# Antibody variants against an archaeal PUA domain

The target was the PUA domain of the probable tRNA pseudouridine synthase B from Archaeoglobus fulgidus. Its site spanned helices and loops and was rich in lysine and arginine.

Target sequence: LPKIVIKDSAVDAICHGANLSVRGVAYVEKNVKKDSTVAIFTLKNELVAIGRALMDAEDIYRLKKGIAADIQRVMM

Starting antibody Fv: VH: EVQLVQSGAEVKKPGSSVKVSCKASGYTFTNYYMHWVRQAPGQGLEWIGEILPGYGNTNYNQKFKDRATLTVDKSTSTAYMELSSLRSEDTAVYYCARAIDYSDDLDAMDIWGQGTLVTVSS VL: DIQMTQSPSSVSASVGDRVTITCKASQGIQNYLAWYQQKPGKSPKLLIYATGNLASGVPSRFSDSGSGTDFTLTISSLQPEDFATYFCQQDLDYPDTFGGGTKVEIK

Predicted structure:
Amino acid sequence: LPKIVIKDSAVDAICHGANLSVRGVAYVEKNVKKDSTVAIFTLKNELVAIGRALMDAEDIYRLKKGIAADIQRVMM
Amino acid sequence: EVQLVQSGAEVKKPGSSVKVSCKASGYTFTNYYMHWVRQAPGQGLEWIGEILPGYGNTNYNQKFKDRATLTVDKSTSTAYMELSSLRSEDTAVYYCARAIDYSDDLDAMDIWGQGTLVTVSS
Amino acid sequence: DIQMTQSPSSVSASVGDRVTITCKASQGIQNYLAWYQQKPGKSPKLLIYATGNLASGVPSRFSDSGSGTDFTLTISSLQPEDFATYFCQQDLDYPDTFGGGTKVEIK
């Protein structure tokens, strides 16, 4: 699956079912496309969740506001 | 209690640099954006930039990008703003301010430091 | 940059009056607008964020409305402690920008 890595500050919120905002993203693989299924990892490469990207990777990188991914299943 | 305590007032000459500190307490320092905002005498508020202390991610107002540097020391929960090549128009009160939790897609500044007056004069 | 235009620049009012302050954005900012109060010699204090969300500890006489480009802050019954300057701020896009401020003076 295409990968999104999240900041430590986002981990607790994602584990409790919050959606992933762009400000919580540390790194996004360039092959992430809107509506694709993505795997969401900590910086320690621990799987946190499976989600659906709501934006392309380019938009996740550049935008100040918005929801990057809708969380579909929490793995932690 | 959540607090931001800033370093004391400074008097600087044109062409020099200033580094203002902002010590945070009462919350998880790494989890909230820290903003820097200045207010020149008799003027409104001007955003300098922001930093997320956990990762050092910064965003700057383009006006300051070549002169401002935002850093943190996670071990002391302290944020720093350095402004170089000072001019008289940089005379202002400089504030640090914590953003509301990012998880609500919000970035309003709910806790402010007391301000640091920087005076730039010959 | 998104410019924020505040009006009036000052207002004189009596205790108990309804005071309305406006803020106009140069382009649509949805509901990403905050209001701050600043008393002389003090740092700003957050009143309202994301339009309609009253910050903790802020009296209910403060309210706001608007979306898009036109926003208002209302103080429903002015109290002596409300003597201050008020600023709006957008946070939709970089850089964050503030209105020029409105000074509320109590007669």
């Amino acid at each position: 699956l295409p990968k999104i890595v999240i900041k430590d500050s986002a981990v607790d919120a994602i584990c409790h079912g919050a959606n992933l905002s762009v400000r919580g993203v540390a790194y996004v693989e360039k092959n992430v496309k809107k509506d694709s299924t993505v795997a969401i990892f900590t910086l320690k490469n621990e799987l946190v969740a499976i989600g659906r990207a709501l934006m392309d990777a380019e938009d996740i990188y550049r935008l100040k506001k918005g929801i990057a991914a809708d969380i579909q299943r929490v793995m932690m | 209690e959540v607090q931001l305590v800033q370093s004391g007032a400074e008097v600087k000459k044109p062409g020099s640099s200033v580094k203002v500190s902002c010590k945070a307490s009462g919350y998880t320092f790494t989890n909230y954006y820290m903003h820097w905002v200045r207010q020149a005498p008799g003027q409104g508020l001007e955003w300098i930039g922001e930093i997320l202390p956990g990762y050092g991610n910064t965003n700057y107002n383009q006006k300051f990008k070549d002169r401002a540097t935002l850093t943190v020391d996670k071990s002391t929960s302290t944020a720093y703003m350095e402004l170089s090549s000072l001019r008289s128009e940089d005379t202002a009160v400089y504030y640090c301010a914590r953003a509301i939790d990012y998880s609500d897609d919000l970035d309003a500044m709910d806790i402010w430091g007391q301000g640091t007056l920087v005076t730039v004069s010959s | 940059d998104i410019q924020m235009t505040q009006s009036p620049s000052s207002v004189s009012a009596s205790v108990g009056d309804r005071v309305t302050i406006t803020c106009k954005a140069s382009q649509g900012i949805q509901n990403y607008l905050a209001w701050y109060q600043q008393k002389p010699g003090k740092s700003p204090k957050l009143l309202i964020y994301a339009t309609g969300n009253l910050a903790s500890g802020v009296p209910s006489r403060f309210s706001d409305s608007g979306s898009g480009t036109d926003f208002t802050l209302t103080i429903s019954s002015l109290q002596p402690e409300d003597f201050a300057t008020y600023f709006c701020q957008q946070d939709l896009d970089y850089p964050d920008t503030f209105g020029g401020g409105t000074k509320v003076e109590i007669k």

All structures and binding changes here came from a computational model, and none was measured. Antibody residues are marked HC (heavy chain) or LC (light chain) and numbered sequentially along each chain; unmarked residues belong to the target.

## The charged center

The first mutant carried HC D107->Q, under which predicted affinity went down. In CDR-H3, the aspartate had formed salt bridges with R23 and K64. Glutamine is neutral, so the lost charge was a likely cause, although the mutant could not be placed reliably on the target.

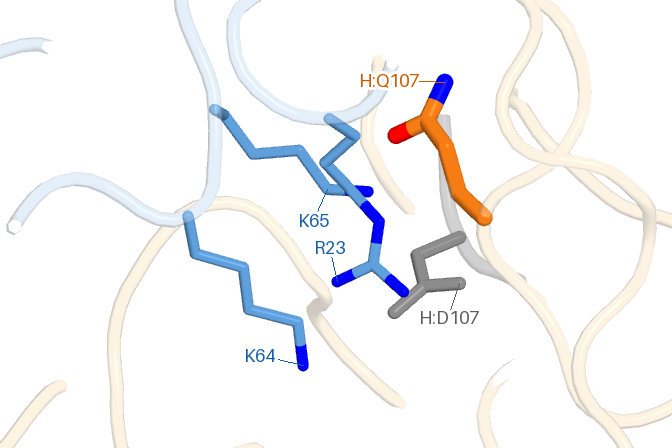
HC D107->Q is shown with R23, K64 and K65, the old side chain in gray, the new in orange and target residues in blue. Throughout, dashed lines are the polar contacts of just the one model drawn; a bond that most other predictions lack is treated as absent in the text.

HC N57->Y with HC S103->L was predicted to make binding weaker. HC N57, in CDR-H2, had made no lasting contact, and HC S103, in CDR-H3, had only grazed A13. Added bulk may have been hard to accommodate, but the new binding mode was uncertain and neither replacement was tested alone.

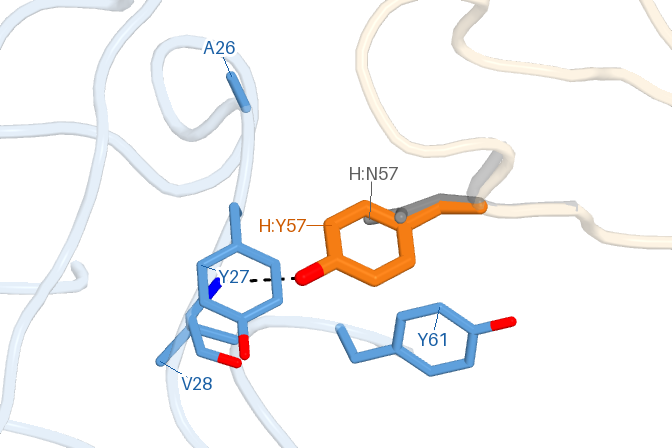
HC N57->Y is shown with A26, Y27, V28 and Y61, the old binder overlaid on the new pose.

Applied to the best design so far, still the starting one, HC Y33->W with HC D105->H disfavored modelled binding. The CDR-H1 tyrosine had rested against R23, while the CDR-H3 aspartate had hydrogen-bonded to the backbone of G66 and, through its own backbone, to K65. No dependable structure emerged, though losing an acid beside a lysine could have contributed.

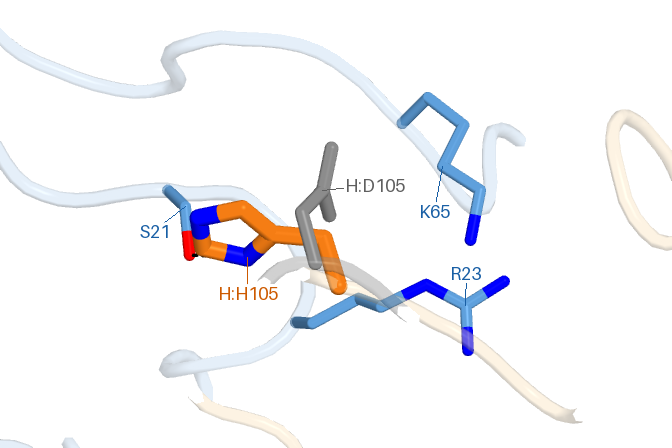
HC D105->H is shown with S21, R23 and K65, the old binder overlaid on the new pose.

When it came to HC Y102->N with LC D96->Q, computed binding got worse. HC Y102 had only brushed S9 and S21, whereas LC D96, in CDR-L3, had formed a salt bridge with K64. That made the lost acid the likelier cause, but the replacements came together and their contacts were unresolved.

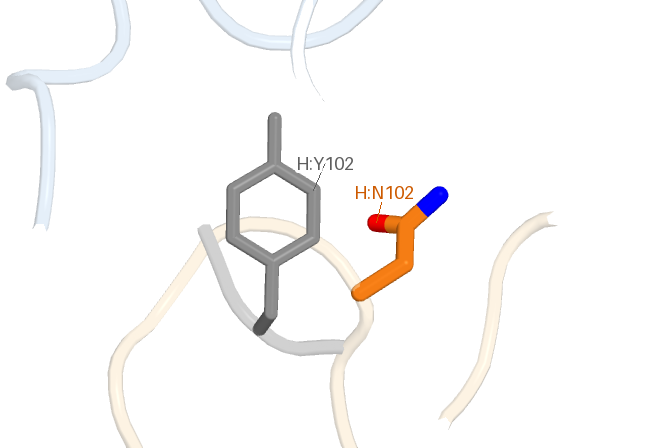
HC Y102->N is shown with the old binder overlaid on the new pose.

## Packing around the basic side chains

Under LC L92->W, predicted affinity held about steady. Both side chains lay against K65, suggesting that either could cover the lysine's hydrocarbon stem. The antibody shifted, giving HC D104 contacts with S9 and R23 but costing LC Y94 its hydrogen bond to R23. The replacement was not kept.

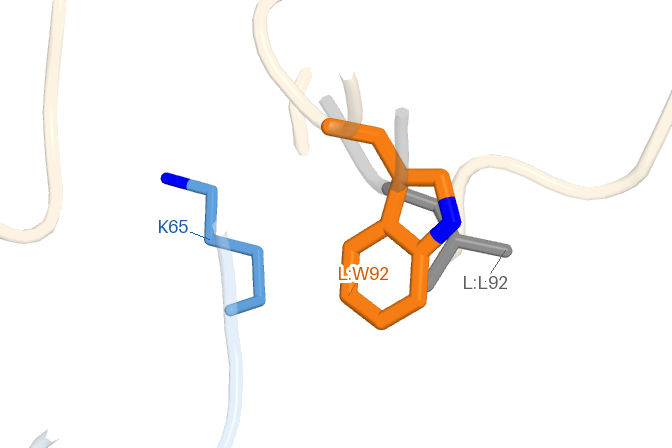
LC L92->W is shown with K65.

Together, HC Y33->W, HC Y102->P and HC D105->E were expected to weaken binding. They altered the ring against R23, a marginal contact with S9 and S21, and the acid beside K65 and G66. Glutamate kept the charge, but its extra length may have suited the G66 hydrogen bond poorly. Without a trustworthy pose, that remained a guess.

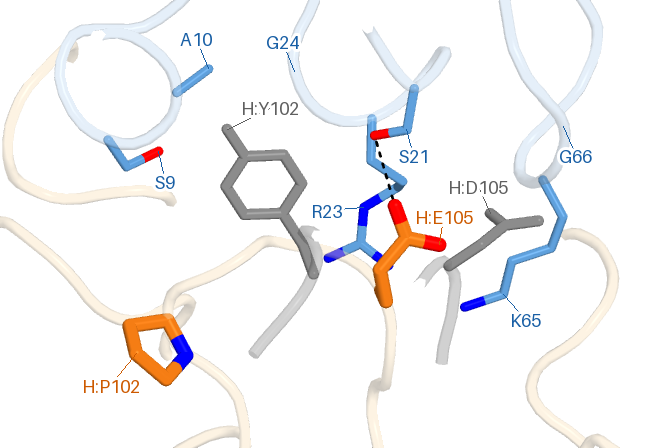
HC D105->E and HC Y102->P are shown with target residues including S9, S21, R23, K65 and G66.

Applied alone, HC Y55->S disfavored predicted binding. This CDR-H2 tyrosine had leaned on the hydrophobic L43. The mutant's placement was unclear, but serine probably offered too little surface to stand in for the ring.

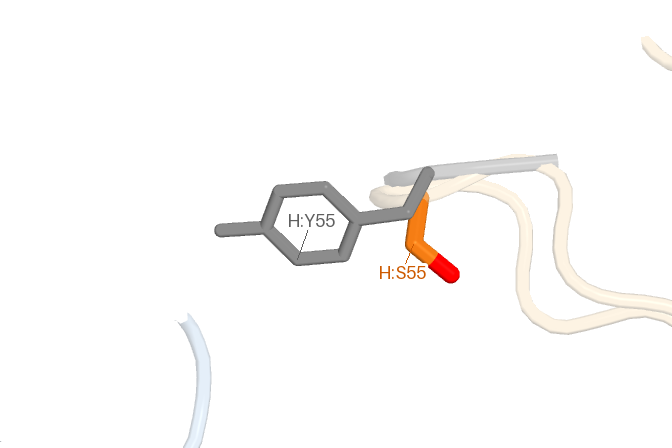
HC Y55->S is shown with the old binder overlaid on the new pose.

As for HC L52->Q, HC Y55->Q and HC S103->I, modelled binding got worse. The original residues had packed against K7, packed against L43 and skimmed A13, respectively. Polar glutamines plausibly replaced the nonpolar packing badly, though no firm geometry was obtained and the isoleucine could also have mattered.

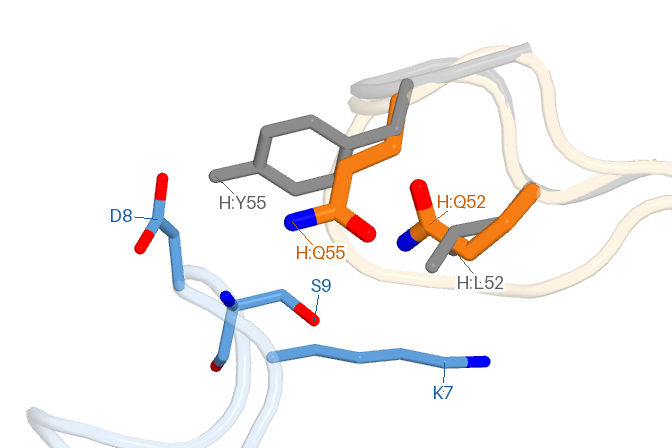
HC Y55->Q and HC L52->Q are shown with K7, D8 and S9, the old binder overlaid on the new pose.

Under HC Y33->W, HC N57->D and HC Y102->P, predicted affinity went up, and all three were carried forward. Tryptophan still lay against R23, aspartate added a hydrogen bond to S9, and proline made no lasting contact. The antibody shifted: HC E50 gained a salt bridge with K64, HC D107 packed against K65, and HC Y55 moved from L43 to S9. HC L52 left K7, and LC L92 stopped packing against K65.

The same tryptophan and proline had fared worse alongside HC D105->E, so their value seemed to depend on the accompanying replacements.

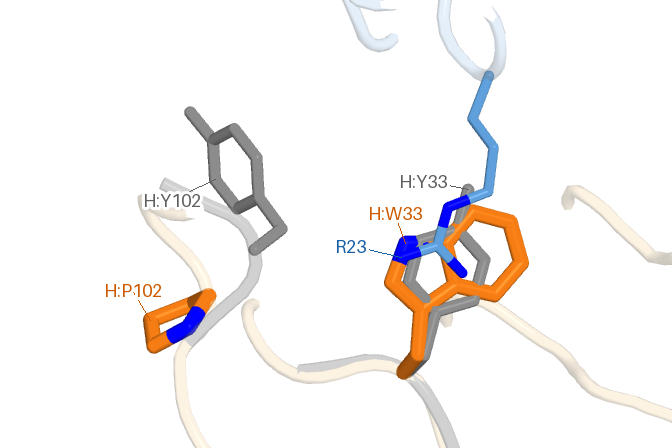
HC Y33->W and HC Y102->P are shown with R23, the old binder overlaid on the new pose.

## CDR-L3 and the stretch from R62 to K65

LC L92->Y was predicted to make binding far weaker than in the best design so far. In the shifted pose, leucine had sat against L63, with its backbone hydrogen-bonded to those of K64 and K65. The larger ring may have disturbed that pairing in this particular design, but no reliable complex was available to show it.

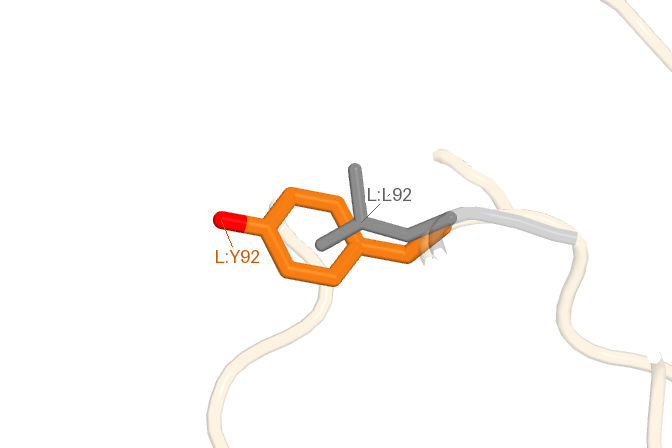
LC L92->Y is shown with the old binder overlaid on the new pose.

Applied to the best design so far, HC D110->G with LC D93->M favored computed binding, and both were kept. Methionine traded a salt bridge with R62 for packing against R62 and L63, while HC position 110 had no steady contact before or after. Nonpolar contact may have suited this spot better than charge, although the glycine's share was unknown.

Elsewhere, HC D57 reached K7, and HC D107 gave up its salt bridge and packing with K65 while gaining packing against R23. A backbone hydrogen bond to K65 was gained at HC D104 and lost at LC L92.

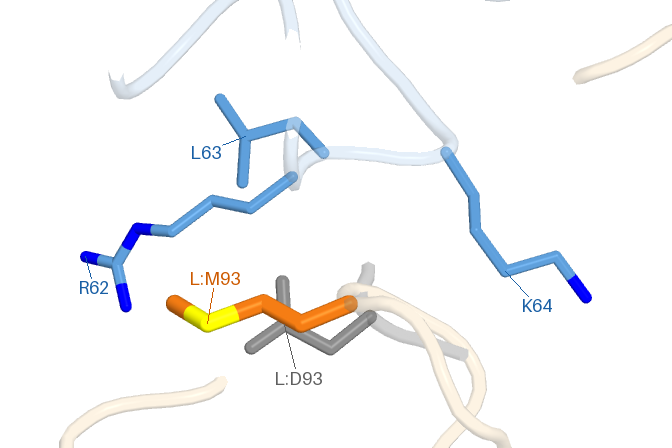
LC D93->M is shown with R62, L63 and K64.

When it came to HC W33->Y, HC D57->N and LC L92->Y, predicted binding stayed about where it was, and none was kept. All three positions retained their contacts, though HC D104 lost its backbone bond to K65. The LC tyrosine, so costly before, now rested against L63 and K65 as leucine had. The contacts did not explain this dependence on the surrounding sequence.

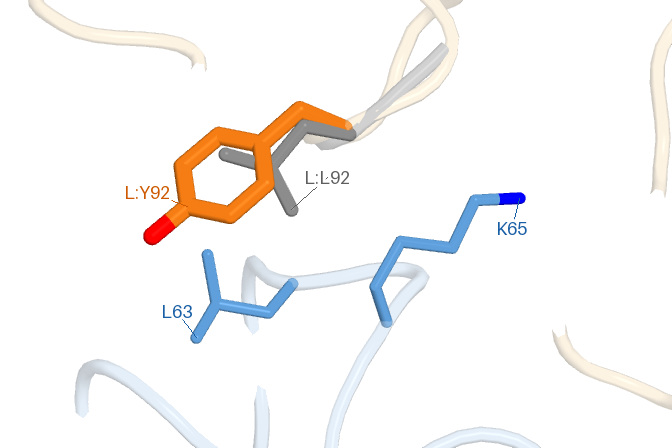
LC L92->Y is shown with L63 and K65.

## Heavy-chain loops at the periphery

Under HC D101->G, modelled affinity went up, and the glycine was kept. Neither residue at this CDR-H3 position made steady contact with the target. HC D104 lost hydrogen bonds to S21 and R23, and HC D107 lost its packing against R23, so the contacts did not account for the gain. Glycine may have relieved strain in the loop.

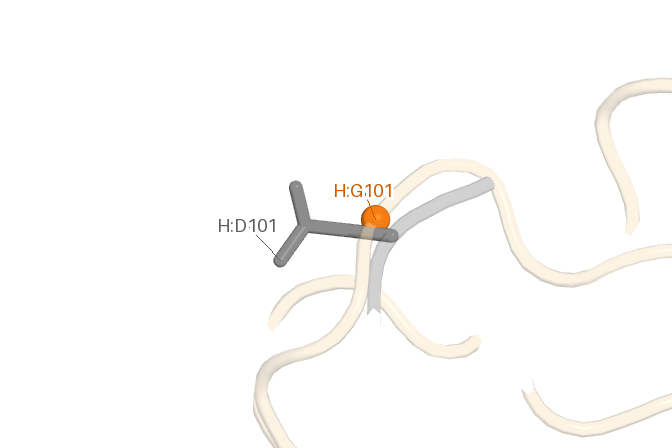
HC D101->G is shown in close-up.

HC D57->F was predicted to make binding far weaker and was not kept. Phenylalanine stayed against K7 and reached L43, but could not hydrogen-bond to S9. HC Y55 also left S9, LC Q27 lost its hydrogen bond to R62, and LC D96 stopped packing against K64, although LC Y94 gained contact with R62. The bulky ring seemed to unsettle contacts across both chains.

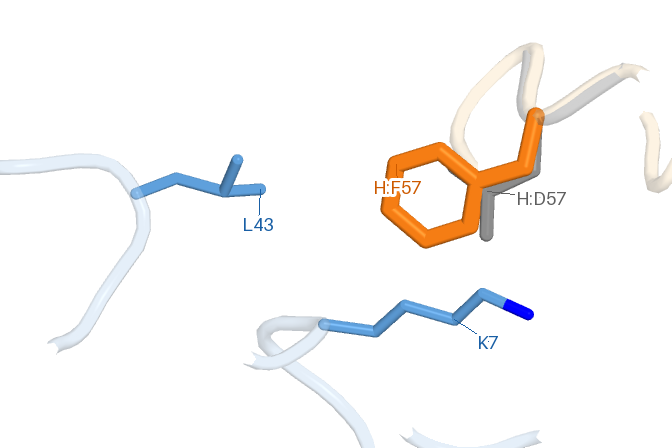
HC D57->F is shown with K7 and L43, the old binder overlaid on the new pose.

## The whole interface

The best design overall combined HC Y33->W, HC N57->D, HC D101->G, HC Y102->P, HC D110->G and LC D93->M. It was predicted to bind far better than the start, with moderate confidence in its interface.

Final sequence: VH: EVQLVQSGAEVKKPGSSVKVSCKASGYTFTNYWMHWVRQAPGQGLEWIGEILPGYGDTNYNQKFKDRATLTVDKSTSTAYMELSSLRSEDTAVYYCARAIGPSDDLDAMGIWGQGTLVTVSS VL: DIQMTQSPSSVSASVGDRVTITCKASQGIQNYLAWYQQKPGKSPKLLIYATGNLASGVPSRFSDSGSGTDFTLTISSLQPEDFATYFCQQDLMYPDTFGGGTKVEIK

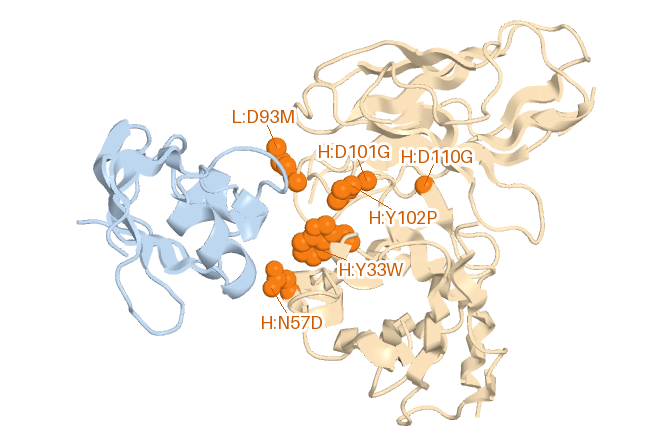
The final complex is shown with the target in pale blue, the binder in pale orange and the side chains that differ from the start as orange spheres.

The predictions favored acids facing R23, K64 and K65, supplied by HC E50, HC D104, HC D107, LC D91 and LC D96, of which only HC D107 was tested alone. Around them, the preferred designs had an aromatic ring at HC 33 against R23, tyrosine at HC 55 against D8 and S9, and a small hydrogen-bonding residue at HC 57 for S9. LC L92, LC M93 and LC Y94 provided nonpolar packing or backbone pairing along R62 to K64. Glycine was preferred at HC 101 and, as part of a pair, at HC 110.

The predictions argued against neutralizing the central acids, removing the ring at HC 55 or placing one at HC 57. At LC 92, aromatic residues brought no clear gain and once a large predicted loss, leaving leucine the safer choice.